Researcher: How does an antibody grip a surface that mixes acidic and basic side chains, with little that is greasy? The target is a cystatin domain-containing protein from spider mites (Tetranychidae).

Target sequence: MPMLCGGWGQTKDADDLTHRIVAQVKPELERKLNREFEQLSAVSYKSQIVNGTNYLIKAKASDDEHVHIRVHLPIRSEEASLVNHKDKVPPSDELEVF

Starting antibody Fv: VH: EVKLLESGGGLVKPGGSLKLSCTASGITLPNLSMSWVRQIPEKRLEWVASISKDGKTYYPDSVAGRFTISRDNVRNILYLQMSSLRSEDTALYYCARNLSLSYWGQGTLVTVSS VL: DIVMTQAAFSNPVTLGTSASISCRSTKSLRSSDGSNSLYWYLQKPGQSPQLLIYQLYGRGSGVPNRFSSSGSGTDFTLRISRVEAEDVGVYYCAQGLNGRVTFGGGTKLEIK

A model of the two together, with the target as the first chain:
């Protein structure tokens, strides 16, 4: 059986956990972008099981802008950390691994 | 650094009017939701007005029709026009960048008394 | 409007131990986009309120991770681990659904 590199799941609708993750990483995202989001809410996500879980989250910033956020949630932890991001993403763009 | 500074409070008789100002530095108000919140010293907080980034305004029933929130985008100033003031309106008035953010001013005191 | 209910006092706590503060709403605080419109503020003696928690789970700028919040639907808890003397003050929960805001009555945290 070949090992699937990347191991990312299918896109799922946002749930309570992804809403929590977005709220947790928002301050660091704002600092990195030198920008404040009045709203930033999860829309959908992909996940990858590692030692813990990686998330790739599509978050809505406005009707015309999404942000894609890469985060890591360590095993047995309630605190996710921001790994990478793309801002100013059109709402129609699909989540792709980055 | 973000700073919010309220001014315009004072002593006013019932039925009177007063216009509060909140000057902002370190942020620009046109793209942000802003609120006024009041507090009787050592008592609960009470929200009294908000203006969204799109300019939509919201008020609780206790002040609706008497208070008007507005902003001057050129001068970067938030206002609260208060009219038909009552003794129950006596409070310290804070401006705040919407309640989801950490920026509150120091407050300006409004006293409504005969 | 949505009513937010808190007890006026917490049990006094010993420095270095944990405290929990409860807040209850009369309706779900879940927004149409699925996010939770619950906020926690601390007002230290003689100071303006400061944001601790936004959208149920996020910490405000500069807020240490010993502050955390949890809850569901209508029942919410702020937890403070390793309480410090500087944590003394009144803790308010608030909701912000649909452009309207209501605050709880505040819970005073006391140190033994």
């Amino acid at each position: 059986m070949p090992m699937l590199c990347g191991g990312w799941g299918q896109t799922k609708d946002a749930d309570d956990l992804t809403h929590r993750i977005v709220a947790q990483v928002k301050p660091e995202l704002e600092r990195k972008l030198n920008r404040e989001f009045e709203q930033l809410s999860a829309v959908s996500y992909k996940s990858q099981i590692v030692n813990g879980t990686n998330y790739l989250i599509k978050a809505k910033a406005s009707d015309d802008e999404h942000v894609h956020i890469r985060v890591h949630l360590p095993i047995r932890s309630e605190e996710a950390s921001l790994v990478n991001h793309k801002d100013k993403v059109p709402p129609s763009d699909e989540l792709e691994v980055f | 650094e973000v700073k919010l500074l309220e001014s315009g409070g004072g002593l006013v008789k019932p039925g009177g009017s007063l216009k509060l100002s909140c000057t902002a530095s370190g942020i620009t108000l046109p793209n942000l939701s802003m609120s006024w919140v009041r507090q009787i010293p050592e008592k609960r907080l009470e929200w009294v007005a908000s203006i969204s980034k799109d300019g939509k305004t919201y008020y609780p029933d206790s002040v609706a029709g008497r208070f008007t929130i507005s902003r001057d985008n050129v001068r970067n100033i938030l206002y609260l026009q208060m009219s038909s003031l009552r003794s129950e309106d006596t409070a310290l008035y804070y401006c705040a960048r919407n309640l989801s953010l950490s920026y509150w001013g120091q407050g300006t005191l409004v006293t409504v008394s005969s | 409007d949505i009513v937010m209910t808190q007890a006026a006092f917490s049990n006094p706590v010993t420095l270095g131990t944990s405290a929990s503060i409860s807040c209850r709403s009369t309706k779900s605080l879940r927004s149409s986009d699925g996010s939770n419109s619950l906020y926690w503020y601390l007002q230290k003696p003689g100071q303006s309120p400061q944001l601790l928690i936004y959208q149920l789970y996020g910490r405000g700028s500069g807020v240490p991770n010993r502050f955390s919040s949890s809850g569901s639907g209508t029942d919410f808890t702020l937890r403070i681990s390793r309480v410090e003397a500087e944590d003394v003050g009144v803790y308010y929960c608030a909701q912000g659904l649909n452009g309207r805001v209501t605050f709880g009555g505040g819970t005073k945290l006391e140190i033994k």

Modeller: It has to match charges and hydrogen bonds locally. All structures and outcomes here are model predictions, plausible but unmeasured. Numbering is sequential along each chain; binder residues carry VH or VL, and the rest belong to the target.

Initially, VH Ser33 and VH Asn98 hydrogen-bond to Glu38, and VH Arg97 pairs with Glu36. VL Arg30 and VL Arg59 form salt bridges with Asp16 and Glu79, while VL Tyr54 and VL Tyr57 lie against a helix.

Researcher: What happens with VH serine 33 to proline, VL serine 35 to tyrosine and VL arginine 59 to methionine?

Modeller: That is a predicted loss, with no reliable pose. Proline cannot donate serine's hydrogen bonds to Glu38, methionine cannot form the Glu79 salt bridge, and tyrosine adds bulk near His19 and Ser41. Any could be responsible.

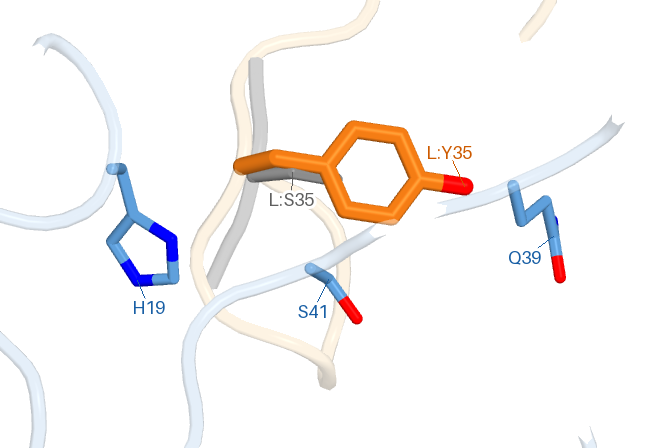
VL serine 35 to tyrosine, overlaid on the earlier pose near His19, Gln39 and Ser41, with the old side chain gray, the new orange and target residues blue. These views use one predicted model apiece and draw its polar contacts as dashes; the text goes by what most predictions agree on, which may be fewer bonds.

Researcher: And VH serine 33 to aspartate with VL tyrosine 54 to valine?

Modeller: A large predicted loss, and the pose is uncertain. Aspartate may repel Glu38. Valine, at a framework position, cannot reproduce tyrosine's hydrogen bond to the Ala23 backbone and probably reaches less of Lys26 and Pro27.

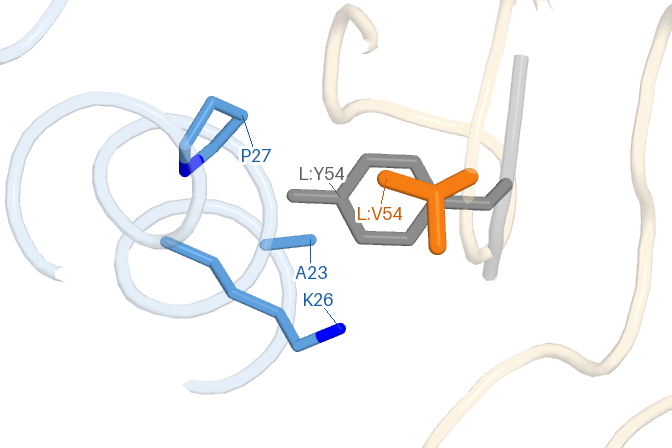
VL tyrosine 54 to valine, with Ala23, Lys26 and Pro27.

Researcher: What about VH leucine 99 to glutamine and VL tyrosine 54 to glutamine?

Modeller: The predicted gain is large, making this the best design so far. VL Gln54 gives up the Ala23 bond, hydrogen-bonds to Lys26 and still rests on Pro27; its flexible amide plausibly suits this charged helix. VH Gln99 grazes Glu38, where leucine had no steady contact. The pose also shifts, bringing VH Lys53 against Glu38 and letting VH Asn98 bond to Glu36, so neither replacement gets sole credit.

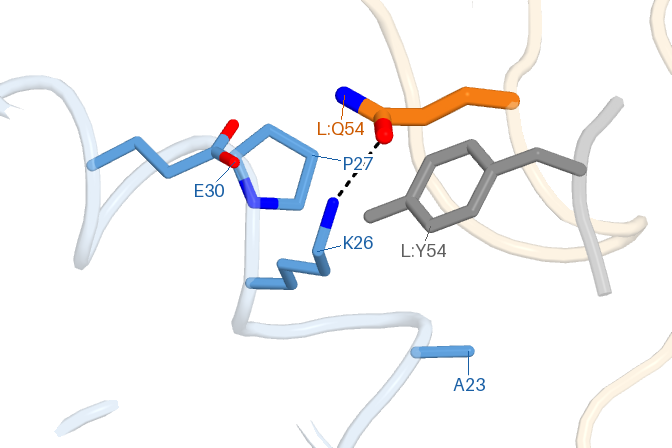
VL tyrosine 54 to glutamine, with Ala23, Lys26, Pro27 and Glu30.

Researcher: From there, VH tyrosine 103 to phenylalanine and VL arginine 30 to lysine?

Modeller: The prediction is essentially unchanged, so neither is kept. Lysine preserves the Asp16 salt bridge, suggesting that either positive side chain serves. VH position 103 loses only a marginal touch on Glu36.

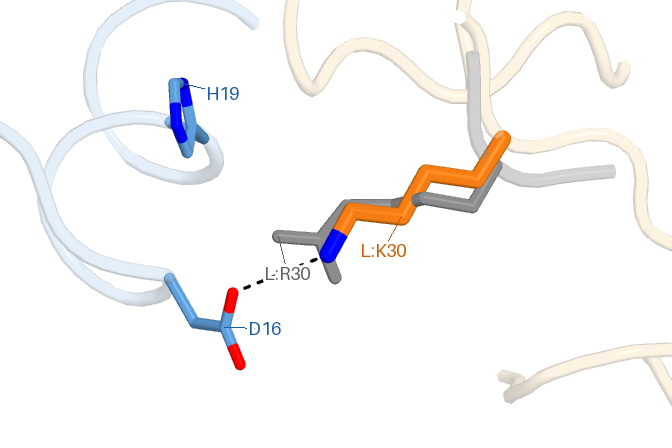
VL arginine 30 to lysine, with Asp16 and His19.

Researcher: Suppose we combine VH asparagine 98 to leucine, VL aspartate 33 to serine and VL glutamine 54 to tyrosine.

Modeller: That brings a large predicted loss and no dependable pose. Leucine cannot hydrogen-bond to Glu36, and the side chains that met Ser41 and Lys26 change too, so the causes are entangled.

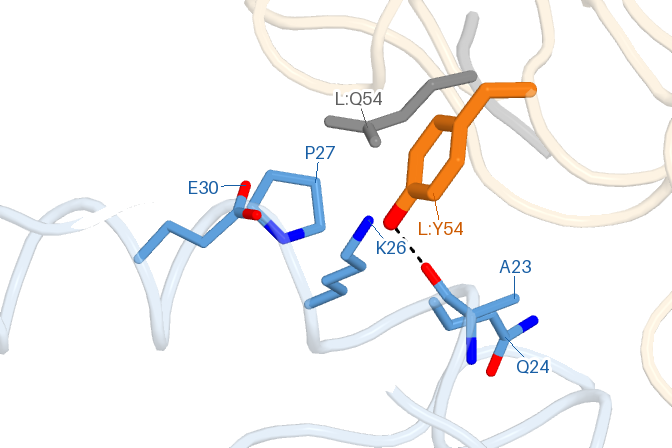
VL glutamine 54 to tyrosine, with Ala23, Gln24, Lys26, Pro27 and Glu30.

Researcher: How does VL glycine 58 to leucine fare alone?

Modeller: It causes a large predicted loss, leaving the pose unresolved. This CDR-L2 glycine skims Ala23, Gln24 and Pro27. Leucine probably finds no room against the helix, or the loop may need glycine's backbone freedom.

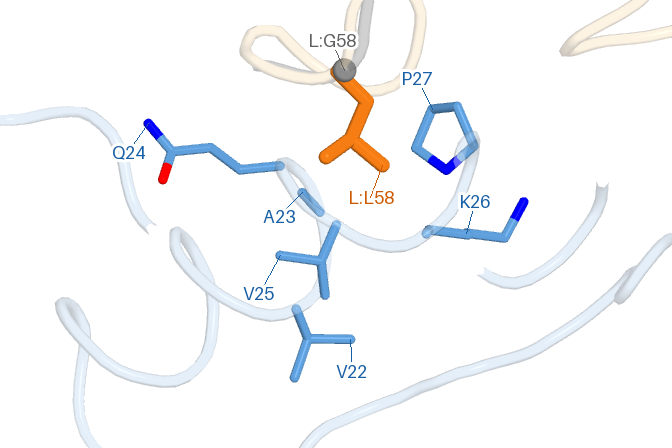
VL glycine 58 to leucine, overlaid on the earlier pose beside the target stretch from Val22 to Pro27.

Researcher: What of VH leucine 32 to phenylalanine, VL serine 35 to threonine and VL serine 61 to arginine?

Modeller: Together they give a predicted gain and become the best design so far. VH Phe32 packs against Glu36 and VL Thr35 against Ser41, where neither predecessor had steady contact. VL Arg61, like serine, only brushes Arg31, while VL Gln54 adds a hydrogen bond to Glu30. Fuller packing by the CDR1 loops may explain it.

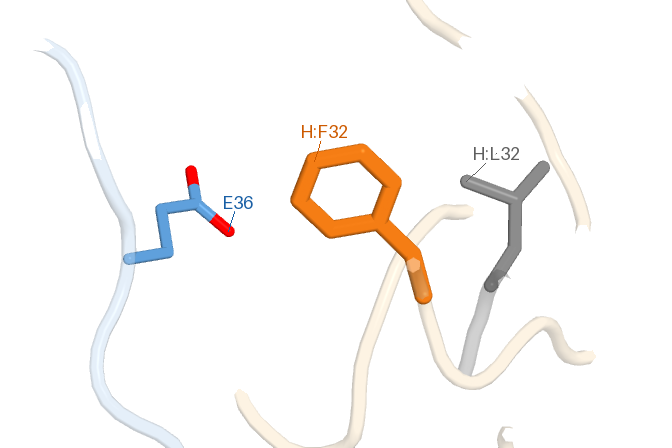
VH leucine 32 to phenylalanine, with Glu36.

Researcher: And VH serine 33 to alanine with VL arginine 59 to leucine?

Modeller: A large loss is predicted. Alanine drops the hydrogen bond to Glu38, leucine drops the Glu79 salt bridge, and VL Gln54 releases Lys26. New bonds from VL Gln55 to Lys26 and VL Asn65 to Glu79 apparently cannot compensate.

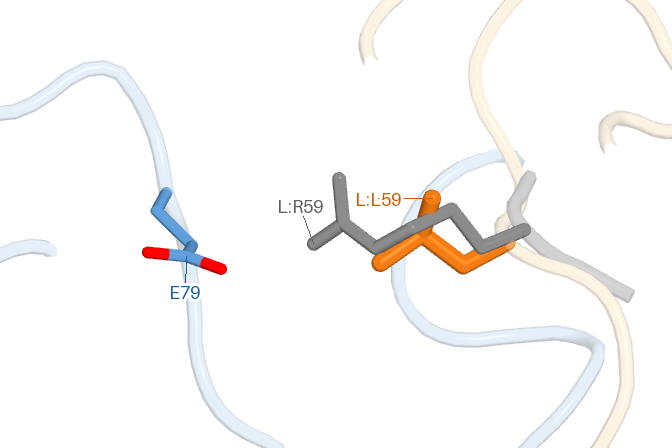
VL arginine 59 to leucine, with Glu79.

Researcher: What follows from VH phenylalanine 32 to leucine, VL threonine 35 to tyrosine and VL glutamine 54 to tyrosine?

Modeller: This variant suffers a large predicted loss. In a shifted pose, VL Tyr54 regains the Ala23 backbone bond but lacks glutamine's bonds to Lys26 and Glu30. VH Leu32 only grazes Glu36, though VL Tyr35 still meets Ser41. The result fits a preference for glutamine at VL position 54 without isolating it.

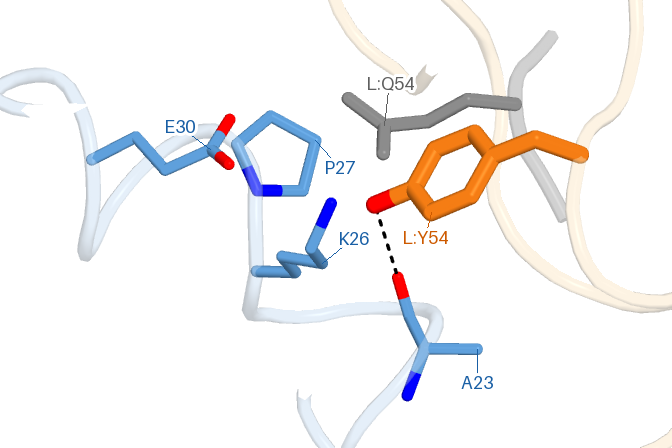
VL glutamine 54 to tyrosine, with Ala23, Lys26, Pro27 and Glu30.

Researcher: How about VL glycine 34 to aspartate, VL threonine 35 to tyrosine and VL tyrosine 57 to arginine?

Modeller: The outcome is a large predicted loss. VL Arg57 forms a salt bridge with Asp16 and stays on Arg20, but leaves Ala23 and Gln24. The pose moves, VL Tyr35 misses Ser41, and VL Gln54 loses its bonds to Lys26 and Glu30. VL Asp34, like glycine, hardly meets His19. The new salt bridge seems not to repay what is displaced.

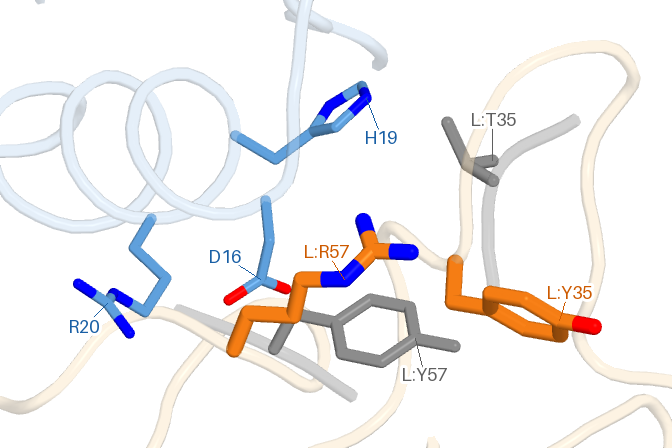
VL tyrosine 57 to arginine and VL threonine 35 to tyrosine, with the old binder overlaid on the new pose near Asp16, His19 and Arg20.

Researcher: Does VH threonine 28 to isoleucine matter?

Modeller: No real change is predicted, and threonine stays. Neither side chain steadily touches the target from this CDR-H1 position.

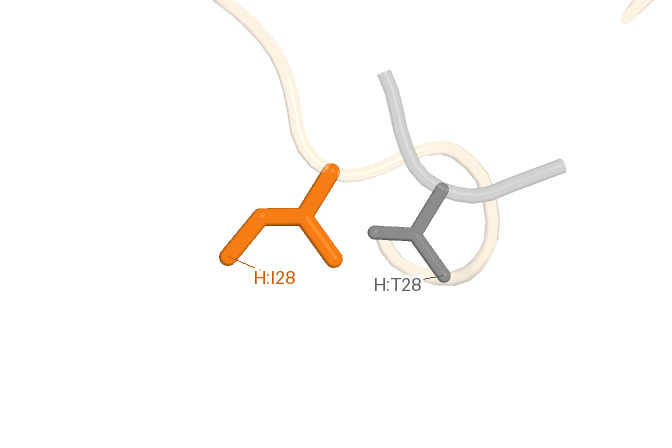
VH threonine 28 to isoleucine, with no target residue near enough to draw.

Researcher: And VH tyrosine 58 to asparagine?

Modeller: That yields a predicted gain and is now the best design so far. Neither residue has steady target contact, so direct contacts don't explain it. VH Lys53, in the same CDR-H2 loop, gains a backbone hydrogen bond to Glu38, hinting at an indirect effect, while VL Tyr57 slips off Gln24.

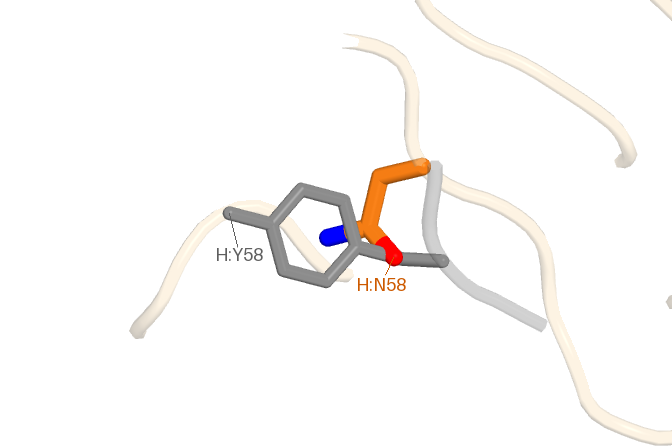
VH tyrosine 58 to asparagine, with no target residue within drawing range.

Researcher: What does VH serine 33 to glycine do?

Modeller: It produces a predicted loss. By now the serine bonds to Glu36 through both backbone and side chain, whereas glycine makes no steady contact. VH Lys53 and VH Gln99 also lose hydrogen bonds to the Glu36 and Glu38 loop, although VH Arg97 regains its salt bridge. The serine probably organizes this network.

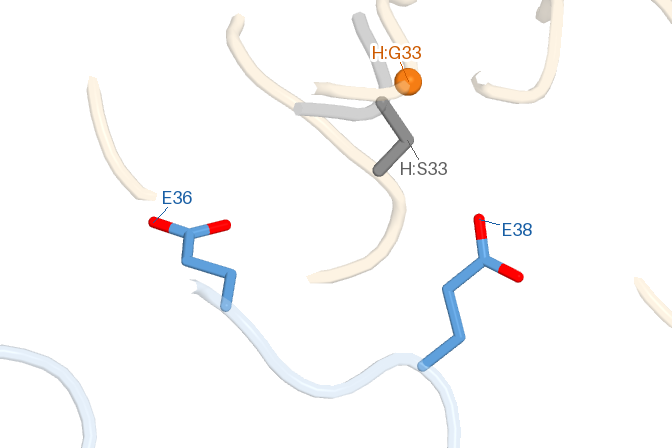
VH serine 33 to glycine, with Glu36 and Glu38.

Researcher: What about VL tyrosine 57 to phenylalanine, VL glycine 58 to serine and VL glycine 60 to glutamate?

Modeller: The model predicts a large loss and cannot settle on a pose. Phenylalanine retains the ring that lay on Arg20 and Ala23, but serine may crowd the helix, and glutamate adds bulk and charge near Arg31. Losing both glycines could also distort CDR-L2.

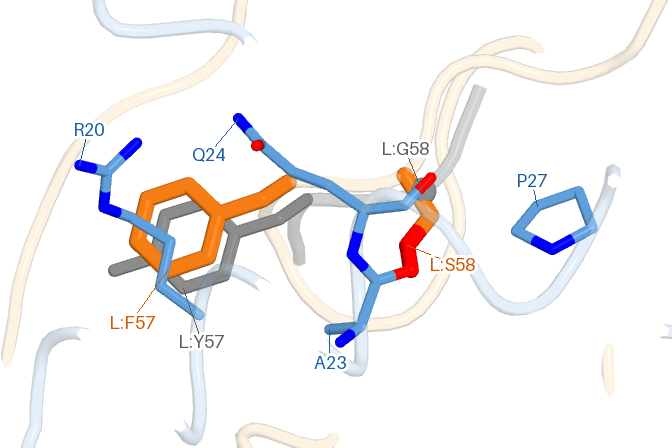
VL glycine 58 to serine and VL tyrosine 57 to phenylalanine, with Arg20, Ala23, Gln24 and Pro27.

Researcher: And VH serine 52 to threonine?

Modeller: The prediction stays level, so serine remains. Both merely graze Glu38, and the extra methyl appears to add nothing.

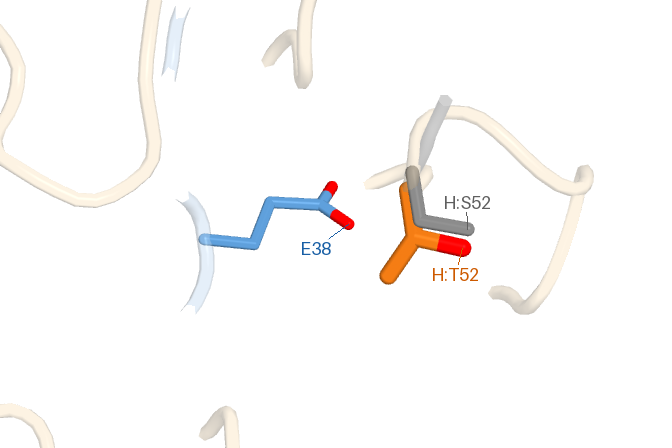
VH serine 52 to threonine, with Glu38.

Researcher: Which design comes out best overall?

Modeller: The one carrying VH Phe32, Asn58 and Gln99 with VL Thr35, Gln54 and Arg61. It shows a large predicted gain over the start, with a confidently modelled interface.

Its sequence: VH: EVKLLESGGGLVKPGGSLKLSCTASGITLPNFSMSWVRQIPEKRLEWVASISKDGKTNYPDSVAGRFTISRDNVRNILYLQMSSLRSEDTALYYCARNQSLSYWGQGTLVTVSS VL: DIVMTQAAFSNPVTLGTSASISCRSTKSLRSSDGTNSLYWYLQKPGQSPQLLIQQLYGRGRGVPNRFSSSGSGTDFTLRISRVEAEDVGVYYCAQGLNGRVTFGGGTKLEIK

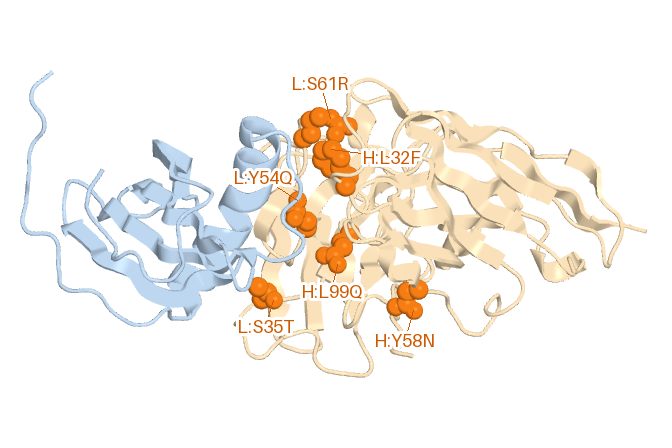
The final complex, with the target pale blue, the binder pale orange and side chains that differ from the start as orange spheres.

Researcher: So what does this target want?

Modeller: At the Glu36 and Glu38 loop, the predictions favor hydrogen bonding from VH Ser33, VH Lys53 and VH Gln99, with VH Phe32 and VH Asn98 packed alongside. Behind them, VH position 58 does better as asparagine than tyrosine.

Along the helix, they favor an amide at VL position 54 for Lys26 and Glu30, the VL Tyr57 ring on Arg20 and Ala23, and glycine at VL position 58. Positive side chains at VL positions 30 and 59 meet Asp16 and Glu79, and compact VL Thr35 fits Ser41.

They argue against bulk at VL position 58 and against removing the VH Ser33 side chain. Tyrosine at VL position 35 and uncharged replacements for VL Arg59 also look unfavorable, though those appear only alongside other replacements.